# Nanobody substitutions against protein-L-isoaspartate O-methyltransferase

The target is protein-L-isoaspartate O-methyltransferase from a Gemmatimonadota bacterium.

Target sequence: MANRLVEDPAFVSYRRKLIERIANRGVEELDILELFDKVPRHLFIPDGSKARSYEDVALPIGYGQTASQPSLQALYLSLLRPTLDETVLEIGTGCGFLTAILSLTAERVYSVERIRELSKSARKRLDDLSINNVALMVGDGSIGWRRYSPFDVIIVSAASPIVPPALIDQLANGGRMLIPVGSHKKQELILVTKKKGEVVQQVAHPECTFVPLIGEFGWNGNLNQGRRTT

Starting nanobody, numbered sequentially: QVQLVESGGGLVQAEGSLRLSCLVSGDISSNAYMGWYRQAPGKQREFVARINGLLGNVYADSVRGRFTISKDNSKKTLYLQMGSLQPEDTAVYYCRLWDDGKYWGQGTQVTVSS

Computed backbone of the complex, before any changes:
Amino acid sequence: MANRLVEDPAFVSYRRKLIERIANRGVEELDILELFDKVPRHLFIPDGSKARSYEDVALPIGYGQTASQPSLQALYLSLLRPTLDETVLEIGTGCGFLTAILSLTAERVYSVERIRELSKSARKRLDDLSINNVALMVGDGSIGWRRYSPFDVIIVSAASPIVPPALIDQLANGGRMLIPVGSHKKQELILVTKKKGEVVQQVAHPECTFVPLIGEFGWNGNLNQGRRTT
Amino acid sequence: QVQLVESGGGLVQAEGSLRLSCLVSGDISSNAYMGWYRQAPGKQREFVARINGLLGNVYADSVRGRFTISKDNSKKTLYLQMGSLQPEDTAVYYCRLWDDGKYWGQGTQVTVSS
Repeated sequence: MANRLVEDPAFVSYRRKLIERIANRGVEELDILELFDKVPRHLFIPDGSKARSYEDVALPIGYGQTASQPSLQALYLSLLRPTLDETVLEIGTGCGFLTAILSLTAERVYSVERIRELSKSARKRLDDLSINNVALMVGDGSIGWRRYSPFDVIIVSAASPIVPPALIDQLANGGRMLIPVGSHKKQELILVTKKKGEVVQQVAHPECTFVPLIGEFGWNGNLNQGRRTT
Repeated sequence: QVQLVESGGGLVQAEGSLRLSCLVSGDISSNAYMGWYRQAPGKQREFVARINGLLGNVYADSVRGRFTISKDNSKKTLYLQMGSLQPEDTAVYYCRLWDDGKYWGQGTQVTVSS
């Protein structure tokens, strides 16, 4: 077959061990585990950390950012369950690994990254794998991507002081969002669902640690837009 | 400007096979993404399969192992090889292309009799 990925067999072996570890941590859905088997995480990790690509930990990717722990990313998929007929908004493209995973689960992925250099690198990696159902934007993720709204699924890979109202507005009827909320010292993973205009928020995980979501409705945002000290 | 023409549908007995074709006319980018969808009577249109670069093609669970999507770039044609057909596969099958815009074909009817 002329259109096949060629990989170092050692990385394939390490990836299979990571998948076992993800399953042992409670994400046992075979279709989710298959996604992690298909996407070569080591191609998304900078050379300095590449040997650690299949450890179940967050890894530095430059610019003060991290590639999230794989088992946490698997939990995101288990809770959100995108379908092949749905659109996804990802906030925090990062290295592009979760973006590539999402491209296998959804009709189309729209991904926003604040840091231009990370977005450029992610675009190259996605293009090298010929992944075509992903659109990337450099911008403020806390304001979403209104041109392509509404979204069935929103995934936020950075912690916000509040659930950004722009993201709630851009969530489709029947849609769901996962977002870490809190300070760098105390964060909770919040599941937001919308049905017939009603918005419900619930704690999906009591503790998590993410880099800060920087933007108008996140950290260092424009407080003139109604943010309160309360 | 871009047009999609499906063909190859028809009536087939259960466990039979069909091959659908989608001819693309017009200029499309190298990043264009293509797939097949289907719509059974009274149901919403649903995803069937798509071409997906080096990570392997994507299939709906209901067709995995029975259907094979492929593309011939020289002929600008997307194919769907359908095997082990069952009555529940009866639907109008649509080719879809994403490029700068969204494009659908007019569809081709597949009817699987028991």

All structures and binding effects described here are computed predictions, not measurements.

## Step 1: Y33L

Y33L, in the binder's CDR1, ranks lower than the starting design, which remains the reference. The tyrosine packs against target N133, while the leucine variant cannot be placed reliably on the target. A smaller, purely aliphatic side chain may be a poor partner for this polar loop residue.

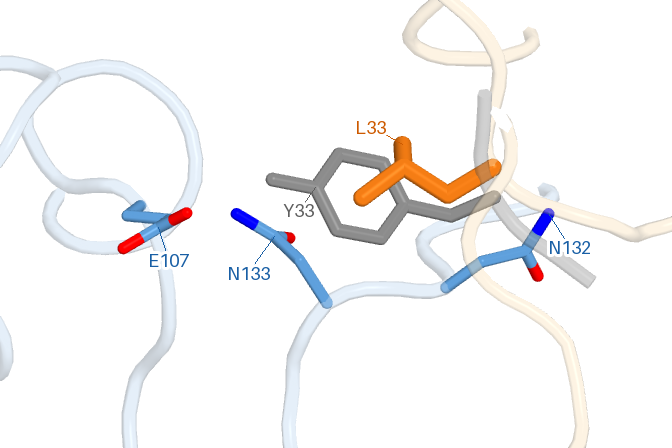
Y33L near target E107, N132 and N133, with the old side chain in gray, the new one in orange and target residues in blue. Only one of the repeated predictions is pictured each time, with dashes for its possible hydrogen bonds; some don't hold up in repeat predictions, and the text doesn't count them.

## Step 2: W98D

The predicted effect of W98D, in CDR3, is positive, and this variant becomes the reference. Tryptophan lies against target R108, a strand residue, whereas aspartate forms a salt bridge with it. Binder N31 also comes to rest on target S130. The exchange suggests that R108 is better served by an opposite charge than by an aromatic surface.

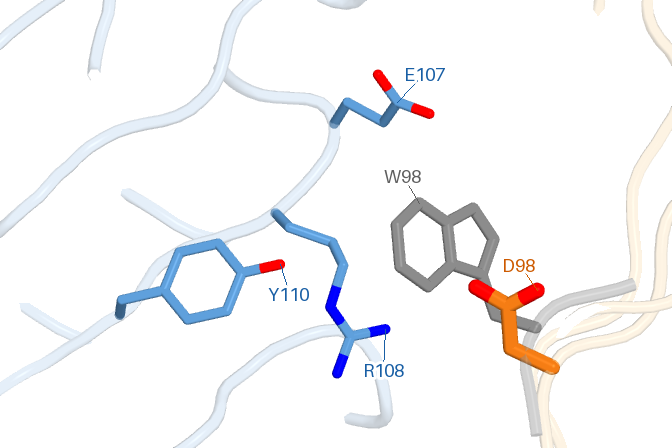
W98D beside target E107, R108 and Y110.

## Step 3: Y33F

Y33F ranks far lower than the reference and is dropped. Phenylalanine keeps the ring that sits against target N133, yet no dependable binding arrangement emerges. Both leucine and phenylalanine lack the tyrosine hydroxyl, so that group may matter, although no hydrogen bond from it to the target is seen.

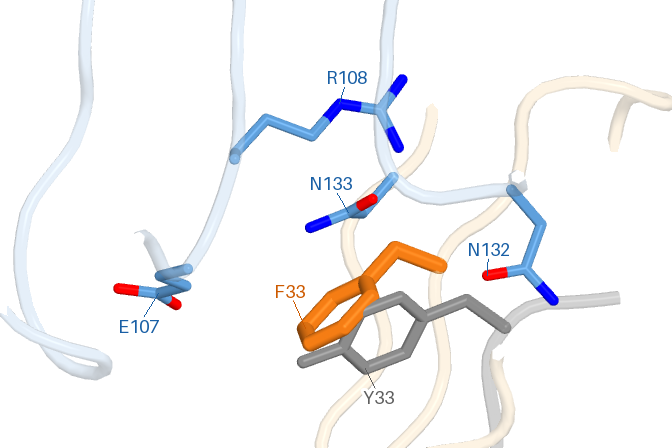
Y33F with target E107, R108, N132 and N133.

## Step 4: N52G

N52G, in CDR2, has a large positive predicted effect and joins W98D in the reference. The asparagine only grazes target L104 and N132, and glycine makes no lasting contact. Elsewhere, binder R64 gains a salt bridge to target E34, and binder R96 packs against target E107. Removing a marginal side chain, or freeing the backbone, may let the binder settle more closely.

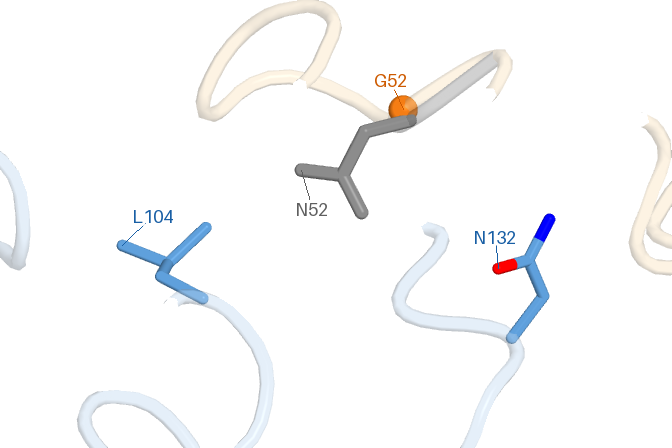
N52G near target L104 and N132.

## Step 5: L55K

With L55K, also in CDR2, the design ranks far lower, so leucine stays. It packs against target L104 and I131, and the lysine variant has no trustworthy pose. The likely cost is placing a charged group on a hydrophobic patch with nothing to compensate it.

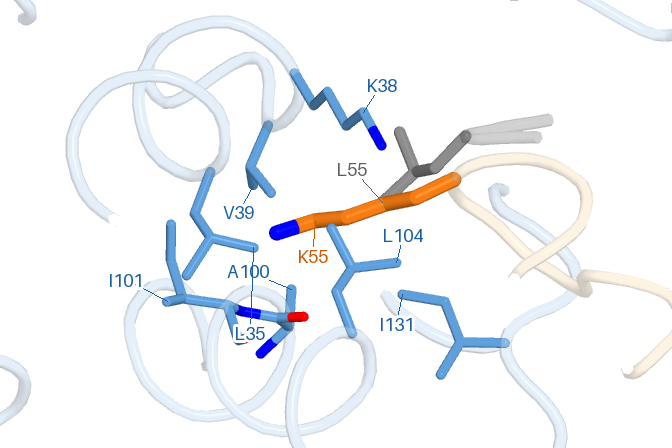
L55K overlaid on the earlier design's pose, among target residues including K38, V39, L104 and I131.

## Step 6: N57H

N57H ranks lower and is not kept. Neither side chain at this CDR2 position touches the target consistently. Binder N31 gains a backbone hydrogen bond to target N132, while binder R96 stops packing on target E107. These indirect shifts do not clearly explain the result.

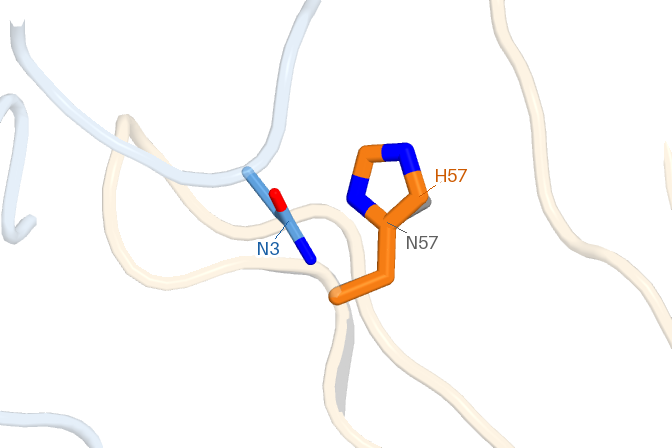
N57H with target N3.

## Step 7: L54P

For L54P the predicted effect is strongly negative, and the reference stands. This CDR2 leucine packs on target L129, and their backbones share a hydrogen bond. With proline, the placement of the binder becomes uncertain. Proline has no amide hydrogen and restricts backbone angles, either of which could disrupt that pairing.

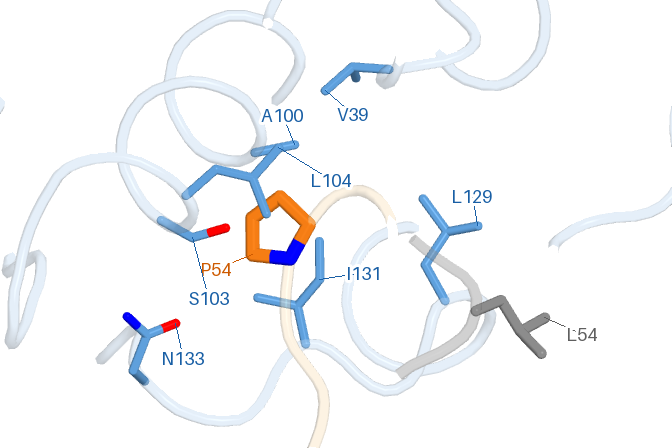
L54P overlaid on the earlier design's pose, near target residues including L104, L129, I131 and N133.

## Step 8: A32P

A32P, in CDR1, ranks far higher and is carried forward with W98D + N52G. Proline preserves alanine's backbone hydrogen bond to target N132, and binder N31 and I51 now make backbone hydrogen bonds to that residue too. The ring plausibly holds CDR1 in a shape that suits the target loop.

The gain comes despite binder N31 leaving target S130, binder Y37 losing its hydrogen bond to target E107, and binder R96 approaching the like-charged target R108.

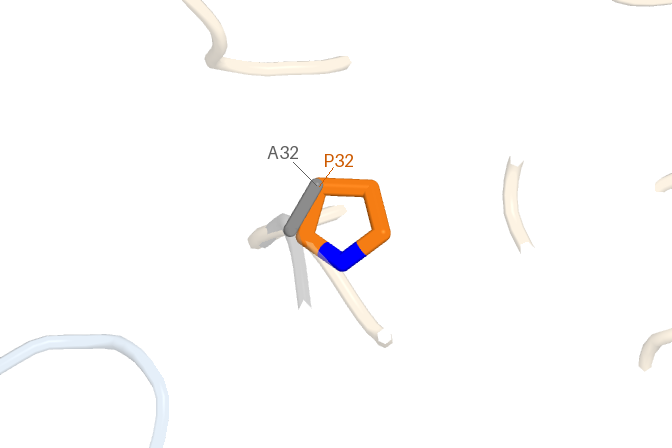
A32P, with no target residue close enough to be drawn.

## Step 9: I51V

I51V leaves the ranking essentially unchanged, and the reference keeps isoleucine. The backbone hydrogen bond from this CDR2 position to target N132 fades to a glancing contact. That bond therefore seems dispensable, and either branched hydrophobic side chain appears acceptable.

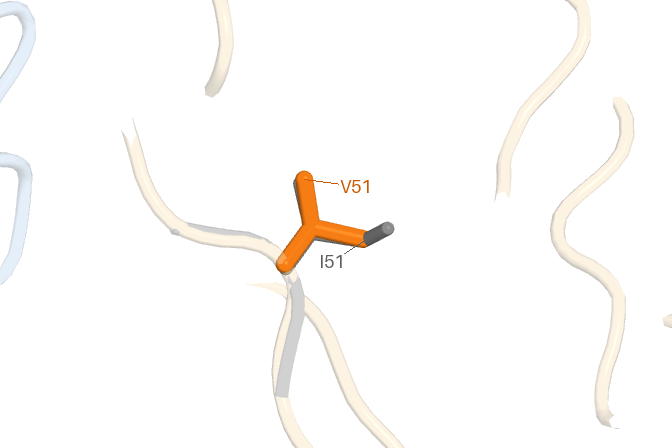
I51V, with no target residue near enough to appear.

## Step 10: R96V

The predicted effect of R96V, in CDR3, is negative, so arginine is retained. It packs against target E107 and forms a salt bridge with it, whereas valine has no stable target contact. Binder Y37 regains its hydrogen bond to E107. The salt bridge and packing appear to be worth more than that bond and the relief of repulsion from target R108.

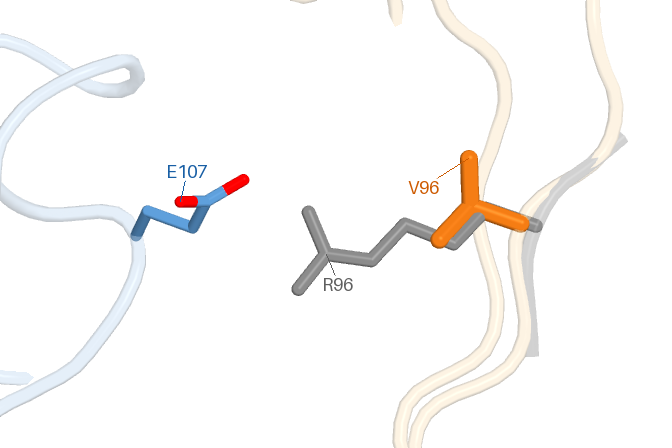
R96V beside target E107.

## Step 11: D98E

D98E ranks lower than the reference and is set aside. Glutamate keeps the salt bridge to target R108, but binder N31 and I51 lose their backbone hydrogen bonds to target N132, and binder R96 no longer packs on target E107. N31 instead packs and hydrogen-bonds differently with N132, and binder Y37 bonds to E107 again. The longer side chain may reach R108 only by shifting the binder, so length seems to matter alongside charge.

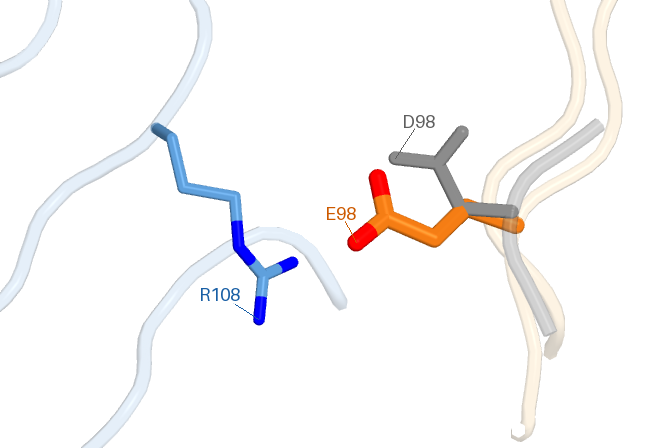
D98E beside target R108.

## Step 12: R50Y

R50Y, in CDR2, ranks far lower and is discarded. Arginine hydrogen-bonds to the backbone of target S103 and A106. The tyrosine variant adopts a different pose, with the new ring against target L30 and L33. Arginine's long reach and multiple donors probably anchor the original arrangement in a way tyrosine cannot.

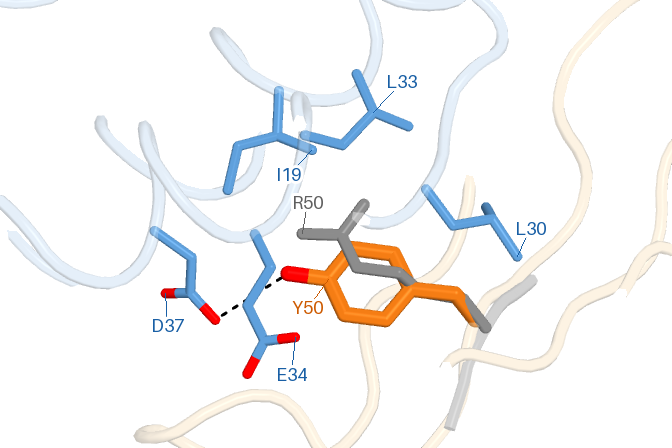
R50Y with the old binder overlaid on the new pose, near target I19, L30, L33, E34 and D37.

## Step 13: L54F

L54F has a negative predicted effect, leaving the reference as it is. Like leucine, phenylalanine packs on target N3 and L129 and keeps the backbone hydrogen bond with L129. Farther away, the salt bridge from binder R64 to target E34 disappears. The bulkier ring may fit less comfortably, but the local contacts show no clear cause.

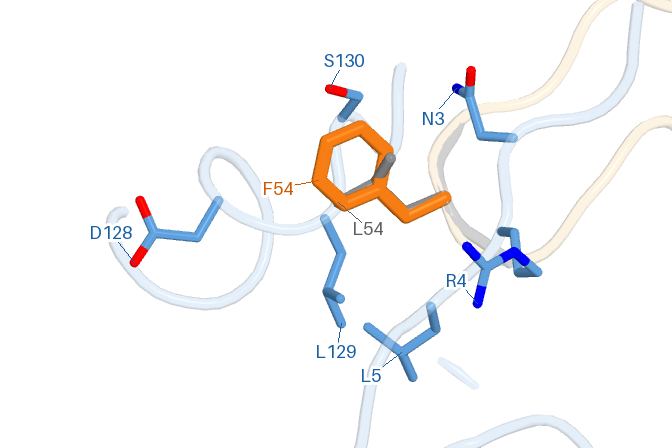
L54F among target N3, R4, L5, D128, L129 and S130.

## Step 14: G53I

G53I, in CDR2, ranks far lower, and glycine stays. Glycine only brushes target L129 and S130, but with isoleucine no convincing complex is predicted. A bulky, branched side chain may crowd the target loop or prevent the backbone shape that glycine allows.

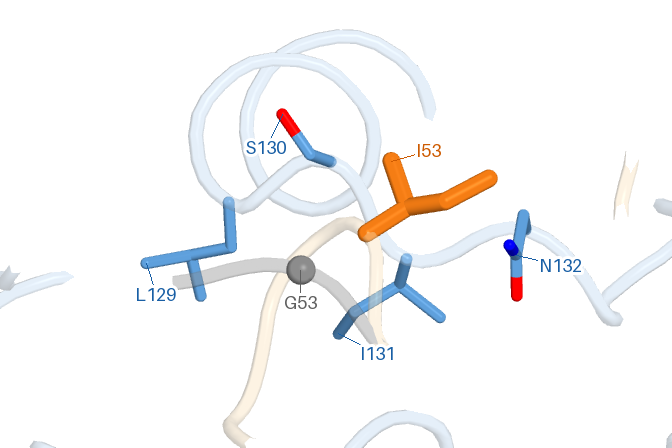
G53I overlaid on the earlier design's pose, beside target L129, S130, I131 and N132.

## Step 15: L54K

The predicted effect of L54K is about neutral, and it is not adopted. Lysine keeps the packing and backbone hydrogen bond with target L129. It trades contact with target N3 for L5 and D128, and hydrogen-bonds to the D128 backbone.

The bridge between binder R64 and target E34 is lost here too, so that loss alone is unlikely to explain L54F. Position 54 seems to accept a flexible side chain, even a charged one, provided the backbone pairing survives.

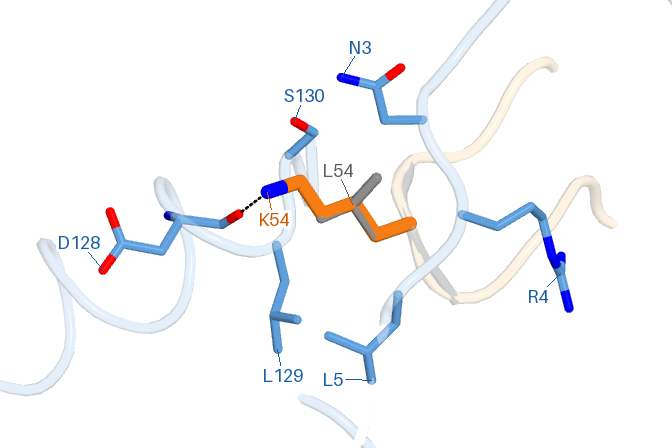
L54K among target N3, R4, L5, D128, L129 and S130.

## Step 16: D98S

D98S ranks far lower and is not carried forward. Serine gives up the salt bridge to target R108 and makes no persistent contact in its place. Target E107 loses its packing with binder R96 and its salt bridge with binder K102, though it regains the hydrogen bond from binder Y37. R96 also moves away from R108. Aspartate thus appears to support the surrounding charged network as well as its own pairing.

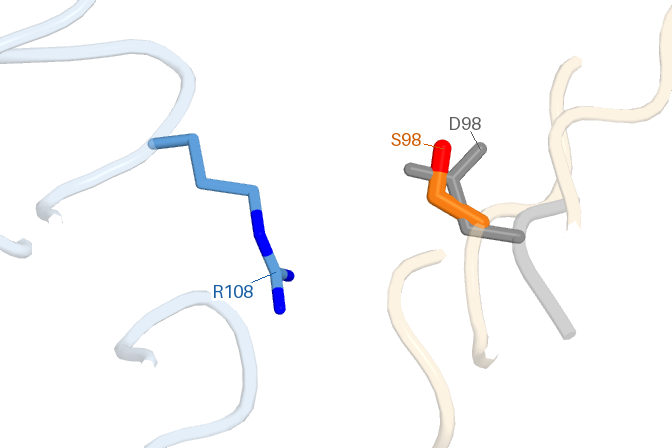
D98S beside target R108.

## Step 17: V58F

For V58F, in CDR2, the predicted effect is negative, and valine is kept. Phenylalanine extends the packing from target L84 to L104, and binder L55 picks up target V39 and L129. However, binder F47 loses its backbone hydrogen bond to target D85, binder R64 its bridge to target E34, and binder R96 its packing on target E107. The larger side chain seems to add hydrophobic contact by displacing other parts of the interface.

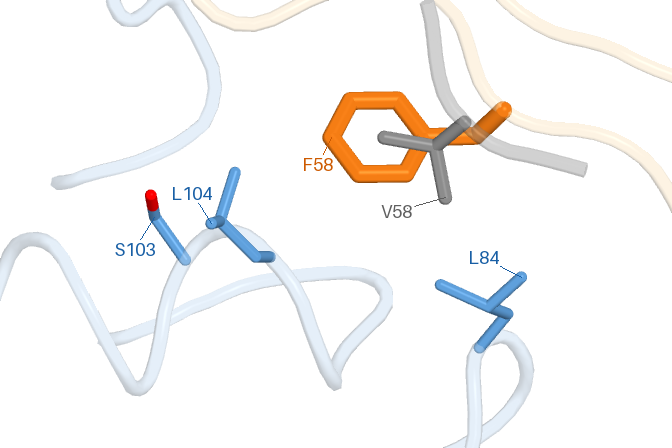
V58F near target L84, S103 and L104.

## The resulting design

The best design is A32P + N52G + W98D. It ranks far higher than the starting nanobody, and its interface is predicted with confidence.

Final sequence: QVQLVESGGGLVQAEGSLRLSCLVSGDISSNPYMGWYRQAPGKQREFVARIGGLLGNVYADSVRGRFTISKDNSKKTLYLQMGSLQPEDTAVYYCRLDDDGKYWGQGTQVTVSS

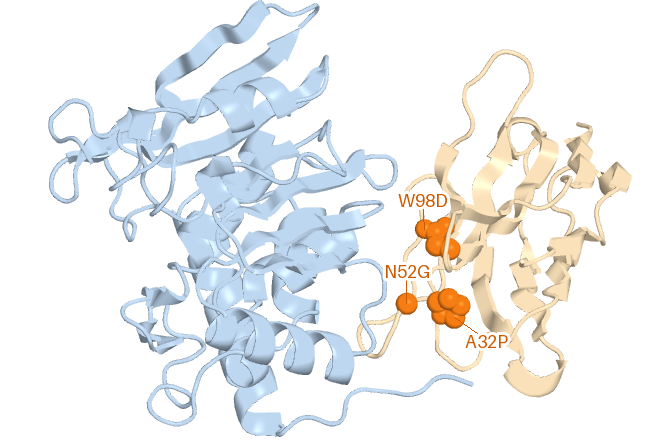
The whole final complex, with the target in pale blue, the binder in pale orange and side chains that differ from the start as orange spheres.

## What this target wants from a binder

At target E107 and R108, the predictions favor complementary charges. Binder R96 and K102 pair with E107, and binder D98 pairs with R108. Aspartate is preferred at 98 over tryptophan, glutamate and especially serine.

Along the target loop from L129 to N133, they favor backbone hydrogen bonding, supported by proline at binder position 32 and glycines at 52 and 53. Binder Y33 is best left as tyrosine against target N133. Binder position 54 accepts leucine or lysine, while 51 accepts isoleucine or valine.

Around target L84 and L104, they favor moderately sized hydrophobic side chains at binder L55 and V58. Binder F47 also packs on L84, though no substitution tests it. Binder R50 is best kept for its hydrogen bonds to the backbone of target S103 and A106.

On the binder, the predictions argue against proline at 54, lysine at 55, bulk at 53, histidine at 57, aromatic rings at 50, 54 or 58, and removing the charge at 96 or 98. Overall, they favor close backbone fit and well-placed charges over larger side chains.